Q: The target is an ACT domain-containing protein from Adhaeribacter, possibly just one domain of it: MSTKSQNNDLLKTPDETNQYIFVVESEDSLHISIRLYNIFSRRRIPVLDFQTSRLNGGERQRMLIIIEETKENVLKLQSQLLRQVEVITVNLFEPVSEKTGF

The starting binder is this nanobody: QVQLQESGGGLVQAGGSLRLSCAASGSTFGINFYGWYRQAPGKQRELVAVIVGSRRYAADSVKGRFTISRDNAKNTVYLQMDSLRPEDTAVYYCNAAALGSAGGDYWGQGTQVTVSS

Structure prediction before any mutation:
Amino acid sequence: MSTKSQNNDLLKTPDETNQYIFVVESEDSLHISIRLYNIFSRRRIPVLDFQTSRLNGGERQRMLIIIEETKENVLKLQSQLLRQVEVITVNLFEPVSEKTGF
Amino acid sequence: QVQLQESGGGLVQAGGSLRLSCAASGSTFGINFYGWYRQAPGKQRELVAVIVGSRRYAADSVKGRFTISRDNAKNTVYLQMDSLRPEDTAVYYCNAAALGSAGGDYWGQGTQVTVSS
Repeated sequence: MSTKSQNNDLLKTPDETNQYIFVVESEDSLHISIRLYNIFSRRRIPVLDFQTSRLNGGERQRMLIIIEETKENVLKLQSQLLRQVEVITVNLFEPVSEKTGF
Repeated sequence: QVQLQESGGGLVQAGGSLRLSCAASGSTFGINFYGWYRQAPGKQRELVAVIVGSRRYAADSVKGRFTISRDNAKNTVYLQMDSLRPEDTAVYYCNAAALGSAGGDYWGQGTQVTVSS
């Protein structure tokens, strides 16, 4: 006996990719940057740029993480980054495109 | 040591435009990140635009309306704000950061932007 699956998805998300940036603020923890990097590495997502800096006062870090992915996937990754215990904020930005007059 | 001086804020009607400037002075060697943050009364500070090297970014809430840019000759970062809305009303702060563990971040004093409906 075979049954056909009913699919309630009306449309599939486009596979268009962009070079998104995550701007992550976290507690100043020695291991946080490697833990965040591994989130991408375990999923085999190429990291185009990964930079870290200490915020004034020394109690926080900011990590800049640039990847090329679909919007659907970066939203899932944003949620995964936010679940890390030392992470305070995760801002996700799309690149600013310049529009020409033609 | 780096000092940041914002300017260009003010009162504008909804739909209007403003250009904010952030002049950086002092030892700007090693600065690779500039950001514009805003804070409305009773709200948490939010990052709205970022420039890292040559890459420019804007938050979804302002994408298509706000554009960050940099003039290296003037050591100045700009935020062009178009199609302004009342919810854009806030104090806007320029932020700069140096790379690495010994670096710090720097903040300007803030400039008020008020968008009347």

A: All structures here are computed, so every effect on binding is a prediction rather than a measurement.

Q: With residues numbered sequentially along each chain, what does D105W in the binder's CDR3 do?

A: It comes out far behind in the prediction. D105 forms a salt bridge with target R62 and rests against L55. Tryptophan keeps touching both, reaches target E25, and hydrogen-bonds to S53 and the R54 backbone. These additions apparently cannot make up for losing the negative charge beside R62.

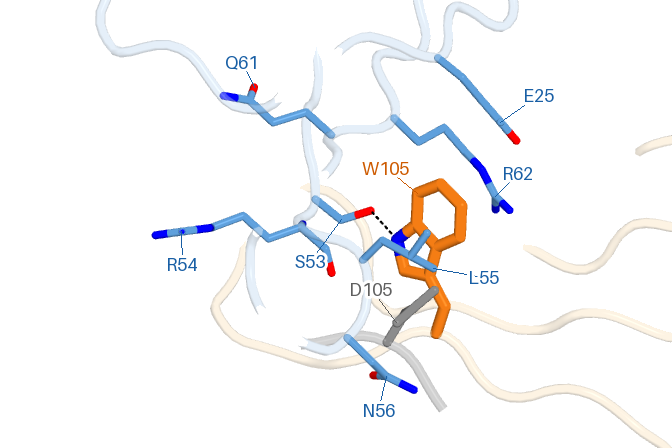
D105W near target S53, L55 and R62, with the old side chain gray, the new one orange and target residues blue. These views use one predicted model apiece and draw its polar contacts as dashes; some don't hold up in repeat predictions, and the text doesn't count them.

Q: What about R56M in CDR2?

A: The model makes this mutant less likely to bind. R56 lies against target V96, shares a backbone hydrogen bond with it, and forms a salt bridge with E98. Methionine only grazes V96. Although binder L99 gains contact with target L64, the weaker hold on the V96 loop probably matters more.

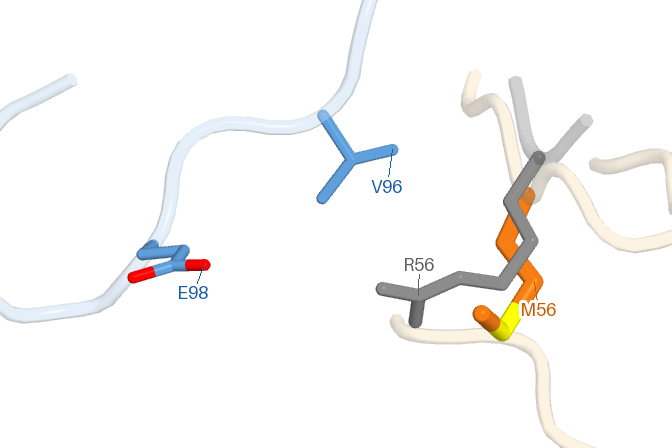
R56M with target V96 and E98.

Q: And R55H, next door?

A: It is predicted to be very harmful. R55 hydrogen-bonds to target Q19 and lies along I66. Histidine is shorter and usually uncharged, so it may be unable to do both, but the model finds no reliable placement for this mutant, leaving its contacts unknown.

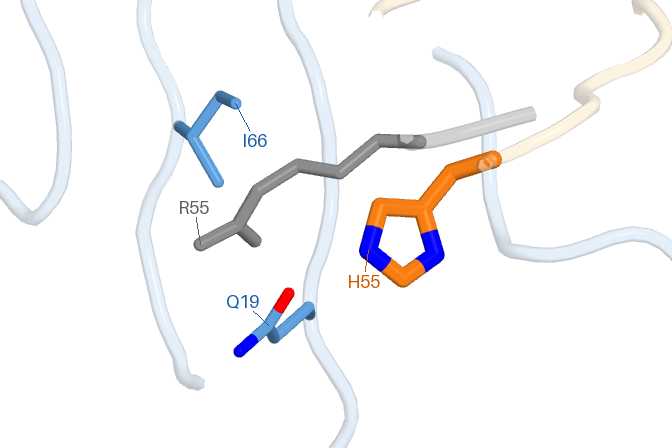
R55H with target Q19 and I66.

Q: How does S54G, also in CDR2, fare?

A: It falls far behind in the prediction. Serine has no consistent target contact, and glycine merely brushes target E98, so the contacts do not explain the drop. Glycine might make the loop too flexible.

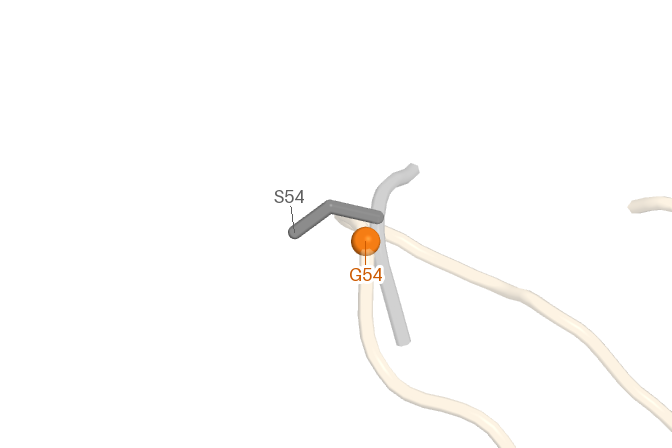
S54G, with no target residue close enough to draw.

Q: What happens with V52I in the same loop?

A: Binding becomes much less likely, by the model. V52 sits against target L64, and the isoleucine mutant has no trustworthy modelled arrangement. Since the mutation adds just one carbon, space here may be tight.

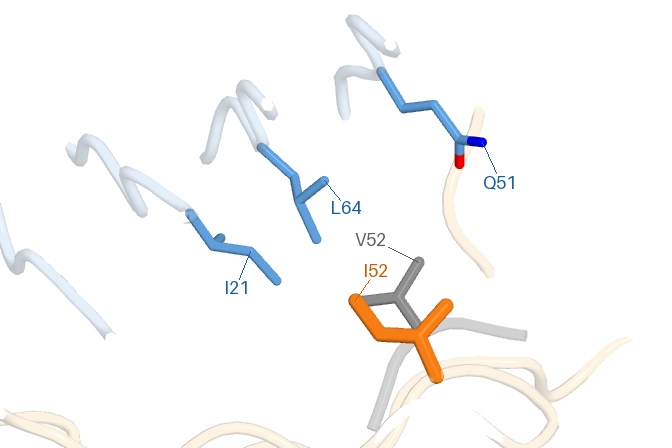
V52I with target I21, Q51 and L64.

Q: What does F33N in CDR1 do?

A: It comes out ahead in the prediction and becomes the baseline. Phenylalanine leans on target R62 and L64. Asparagine gives up R62, stays against L64 and hydrogen-bonds to target Q51. A smaller, polar side chain seems to suit this spot, where hydrophobic and polar groups meet.

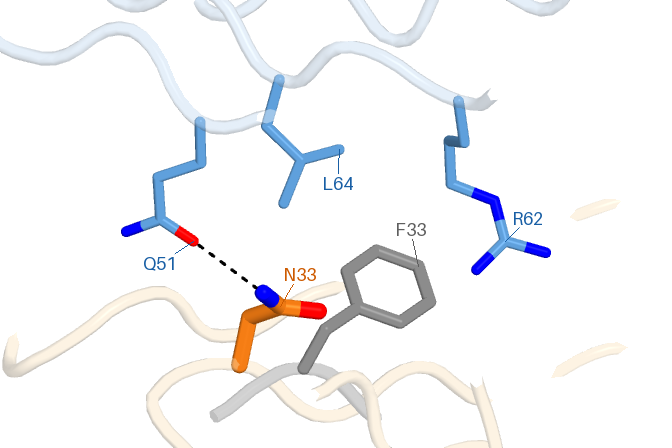
F33N with target Q51, R62 and L64.

Q: With N33 in place, what about G104P in CDR3?

A: The mutation is predicted to be harmful. Both residues only skim target R54, but binder A98 and G100 lose their backbone hydrogen bonds to target S53 and T52. Proline's rigid ring probably pulls CDR3 out of alignment with that strand.

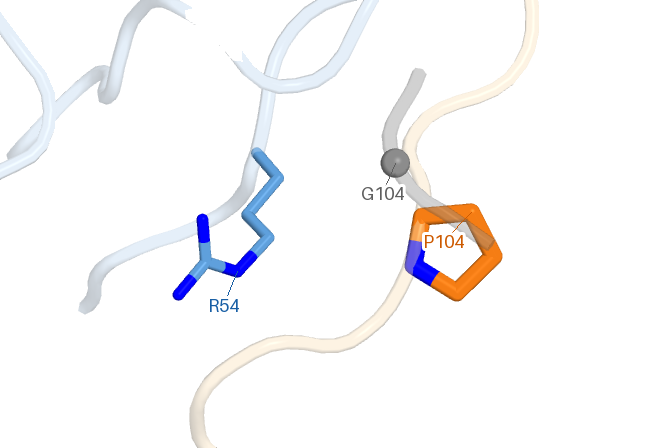
G104P with target R54.

Q: And V50I in CDR2?

A: It comes out about level, so V50 stays. In the baseline, valine touches target I21 and F93. Isoleucine keeps F93 and trades I21 for L64, exchanging one hydrophobic partner for another with no evident gain.

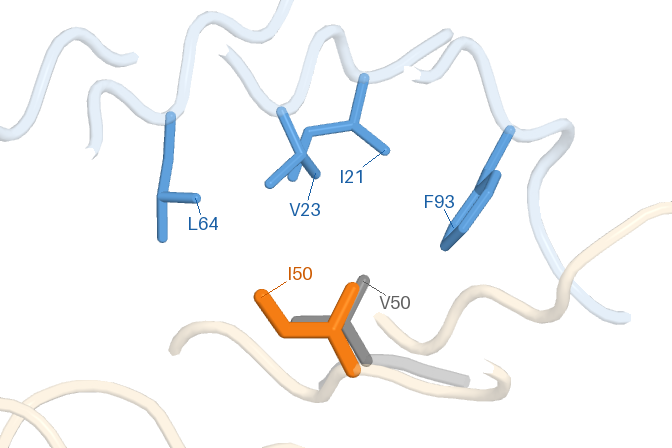
V50I with target I21, V23, L64 and F93.

Q: What of L99M in CDR3?

A: It is predicted to be harmless, but is not kept. Leucine and methionine both rest against target Q51, and their similar size and hydrophobicity plausibly make them interchangeable here.

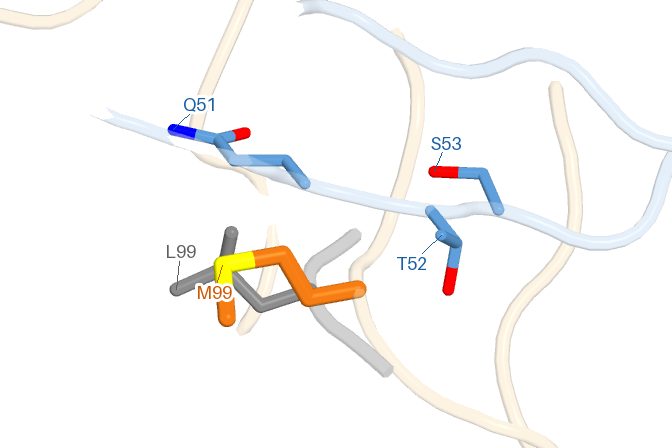
L99M with target Q51, T52 and S53.

Q: How about its neighbor, with A98S?

A: The mutant is about as likely to bind, by the model, and A98 remains. This position hydrogen-bonds to target S53 through its backbone, which serine does equally well. The added hydroxyl finds no target partner.

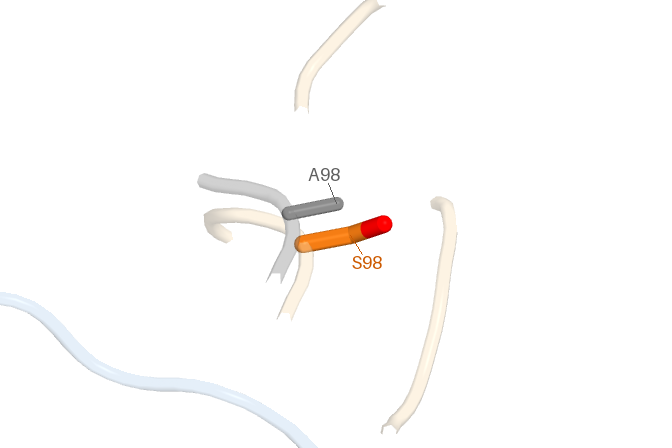
A98S, with no target residue near enough to show.

Q: What does G100R, in the same stretch, do?

A: It is predicted to be helpful and joins N33 in the baseline. Glycine offers only a backbone hydrogen bond with target T52. Arginine preserves that bond, lies against T52, hydrogen-bonds to target Q61 and forms a salt bridge with D28. The gain likely comes from reaching new partners without disturbing the backbone pairing.

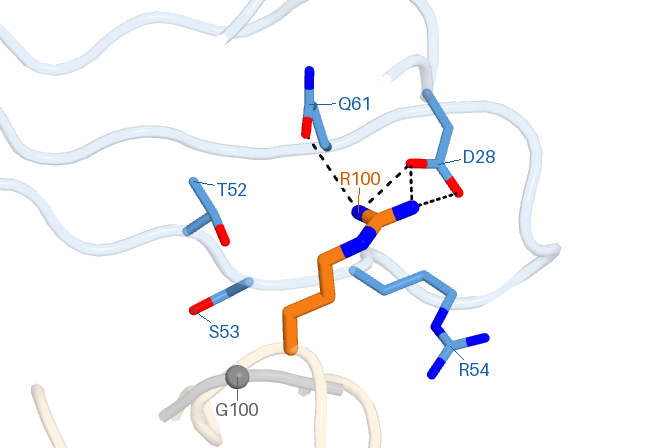
G100R with target D28, T52 and Q61.

Q: On that baseline, how does R55W in CDR2 fare?

A: The model puts it far behind. Tryptophan touches target Q19, but arginine's hydrogen bond to it and contact with I66 are gone. Binder D105 also loses its salt bridge with target R62, suggesting that the bulky ring shifts the wider interface.

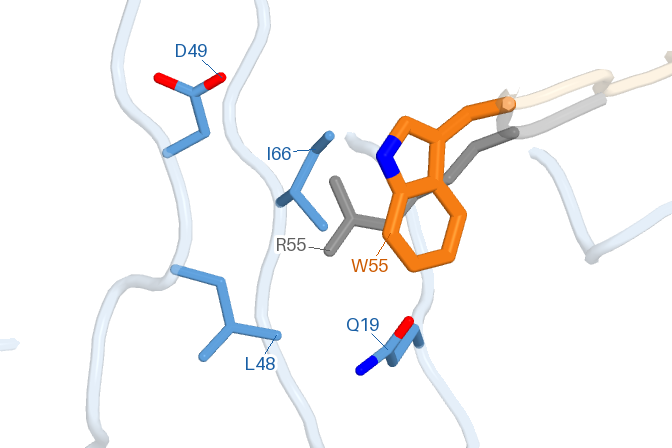
R55W with target Q19 and I66.

Q: And A59F in CDR2?

A: This mutant is less likely to bind, by the model. Phenylalanine touches target F93 just as alanine does, and binder A58 even gains a backbone hydrogen bond with target E94. The contacts give no clear reason for the decline.

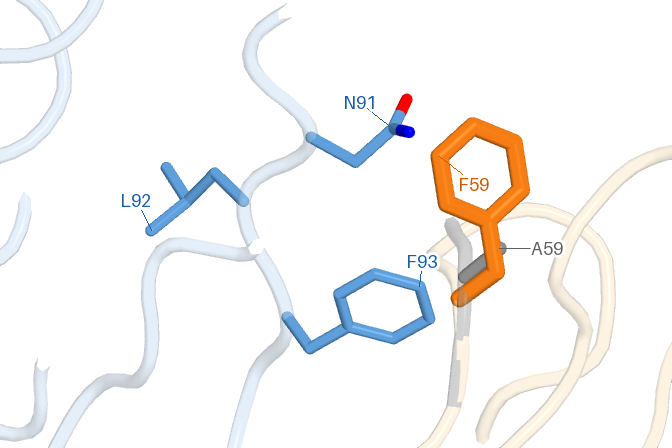
A59F with target N91, L92 and F93.

Q: What happens with Y57R in that loop?

A: It is predicted to be very harmful. Y57 hydrogen-bonds to the backbone of target Q19 and nestles among Y20, I21, I66, F93, E94 and P95. Arginine keeps the hydrogen bond but loses Y20, I66 and E94. Binder R56 also loses its backbone bond with target V96, and binder A59 leaves target F93.

Binder V52 and K63 pick up target L64 and V96, respectively, but that seems poor compensation. A flat aromatic ring probably fills this largely hydrophobic site better than a flexible, charged chain.

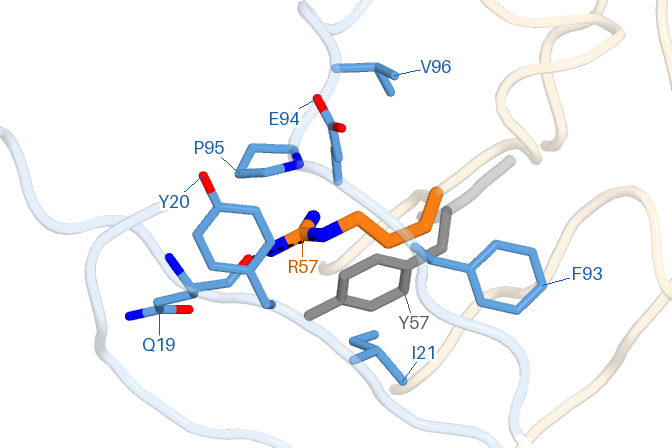
Y57R with target Q19, Y20, I21, F93, E94 and P95.

Q: What about R55Q?

A: It comes out far behind in the prediction. Glutamine hardly reaches target Q19 and misses I66, while binder Y57 loses its hydrogen bond to the Q19 backbone. Taken with histidine and tryptophan, this suggests that the site needs arginine's combination of a long, slim chain and a charged, hydrogen-bonding tip.

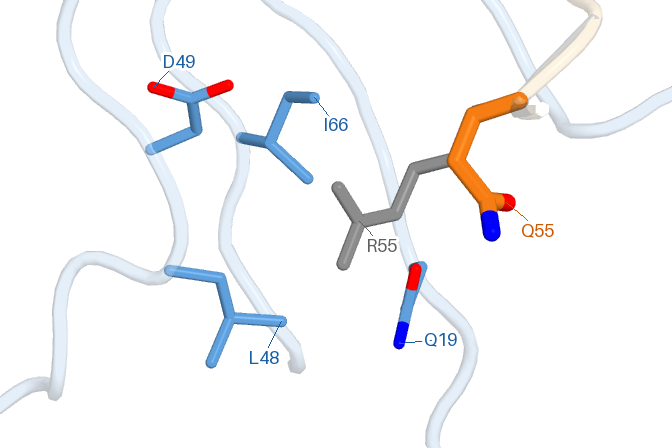
R55Q with target Q19 and I66.

Q: How does A59Y compare with the baseline?

A: It is predicted to be harmful. Tyrosine keeps alanine's contact with target F93, but binder N32 loses its hydrogen bond to target Q51. Both aromatic replacements fall behind without finding a new partner of their own, so the extra bulk may nudge the binder out of position.

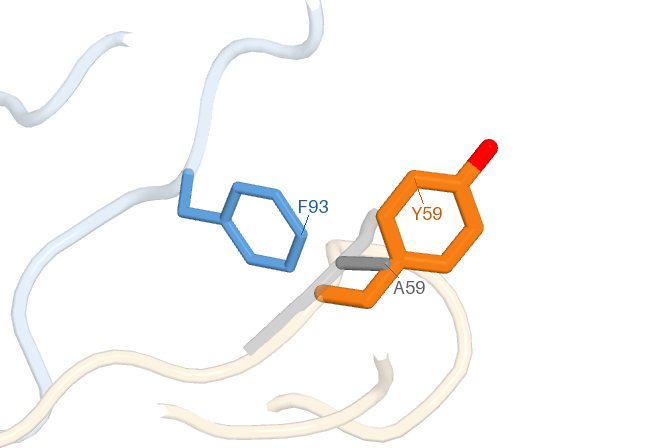
A59Y with target F93.

Q: And R56T?

A: Binding is less likely, by the model. In this baseline, R56 lies against target V96 and hydrogen-bonds to the backbones of V96 and S97. Threonine retains only the V96 bond, perhaps because it is too short for the rest. Binder V52 and Y57 gain contact with target I66 and Q19, respectively, but binder N32 loses its bond to target Q51.

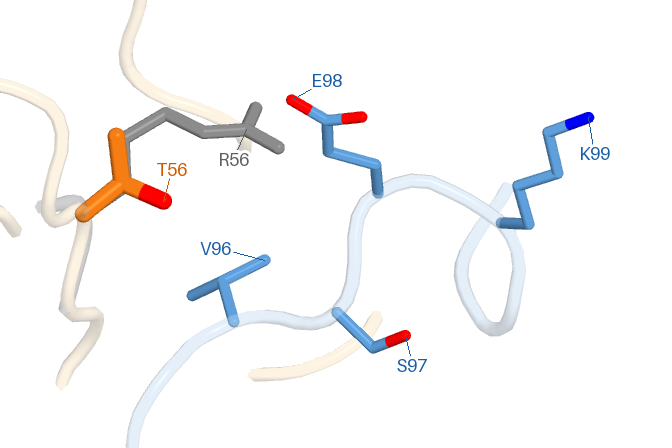
R56T with target V96, S97, E98 and K99.

Q: What does R56K do?

A: It is predicted to be harmless, though R56 stays. Lysine loses the bond to target S97 but keeps both the backbone bond and the close contact with V96, while binder V52 gains target I66. The S97 bond therefore looks dispensable. Set beside methionine and threonine, lysine suggests that a long, positive side chain is what counts.

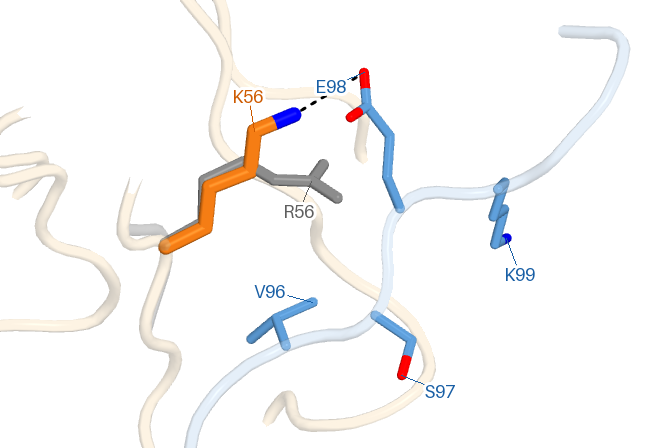
R56K with target V96, S97, E98 and K99.

Q: What about V52Y?

A: The prediction places it far behind. In this baseline, valine only lightly touches target I21, D49, Q51 and L64. Tyrosine hydrogen-bonds to D49 and Q51 and presses against them, L64 and I66. However, binder N32 loses its bond to target Q51, and binder Y57 loses both its Q19 backbone bond and its I66 contact. As with isoleucine, the likely problem is size: the ring seems to make its contacts at its neighbors' expense.

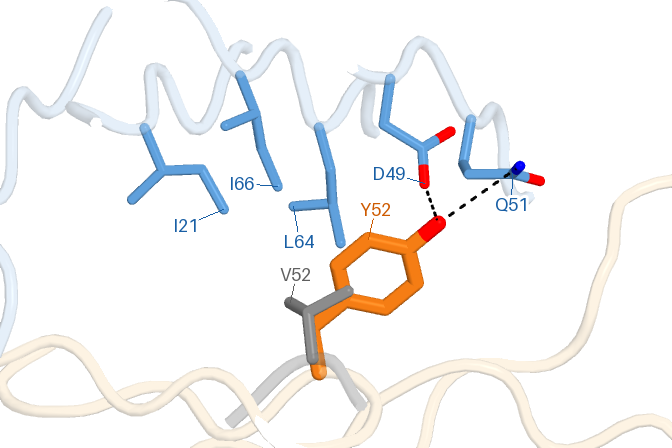
V52Y with target I21, D49, Q51, L64 and I66.

Q: Which design is best overall?

A: The one carrying F33N and G100R, which comes out far ahead of the start in the prediction and has a confidently modelled interface. In it, N33 still touches target L64 but no longer shows its bond to Q51, so that bond may not be the whole reason it helps.

Its sequence is: QVQLQESGGGLVQAGGSLRLSCAASGSTFGINNYGWYRQAPGKQRELVAVIVGSRRYAADSVKGRFTISRDNAKNTVYLQMDSLRPEDTAVYYCNAAALRSAGGDYWGQGTQVTVSS

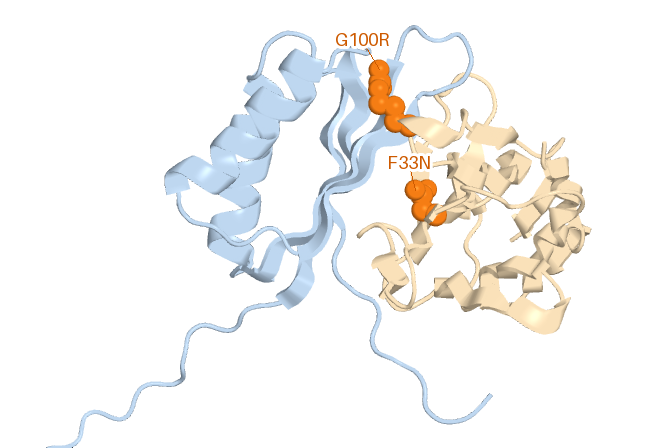
The final complex, with the target pale blue, the binder pale orange and the side chains changed by F33N and G100R as orange spheres.

Q: What does this target want from a binder?

A: In CDR2, the predictions favor aromatic Y57 in the site around target I21, I66, F93 and P95. Beside it, they favor arginine at 55 for target Q19 and I66, and arginine or lysine at 56 along the V96 loop. Binder L47, V50 and A59 cover target F93, with isoleucine tolerated at 50.

In CDR3, they favor backbone hydrogen bonds to target T52 and S53, arginine at 100 reaching target D28 and Q61, and acidic D105 facing target R62. Conservative swaps at binder 98 and 99 change little. In CDR1, asparagine is preferred to phenylalanine at 33, next to N32, which hydrogen-bonds to target Q51.

The predictions argue against larger side chains at binder 52, aromatic rings at 59, glycine at 54 and proline at 104. New contacts are expected to help when they leave the existing backbone bonds and charge pairs intact.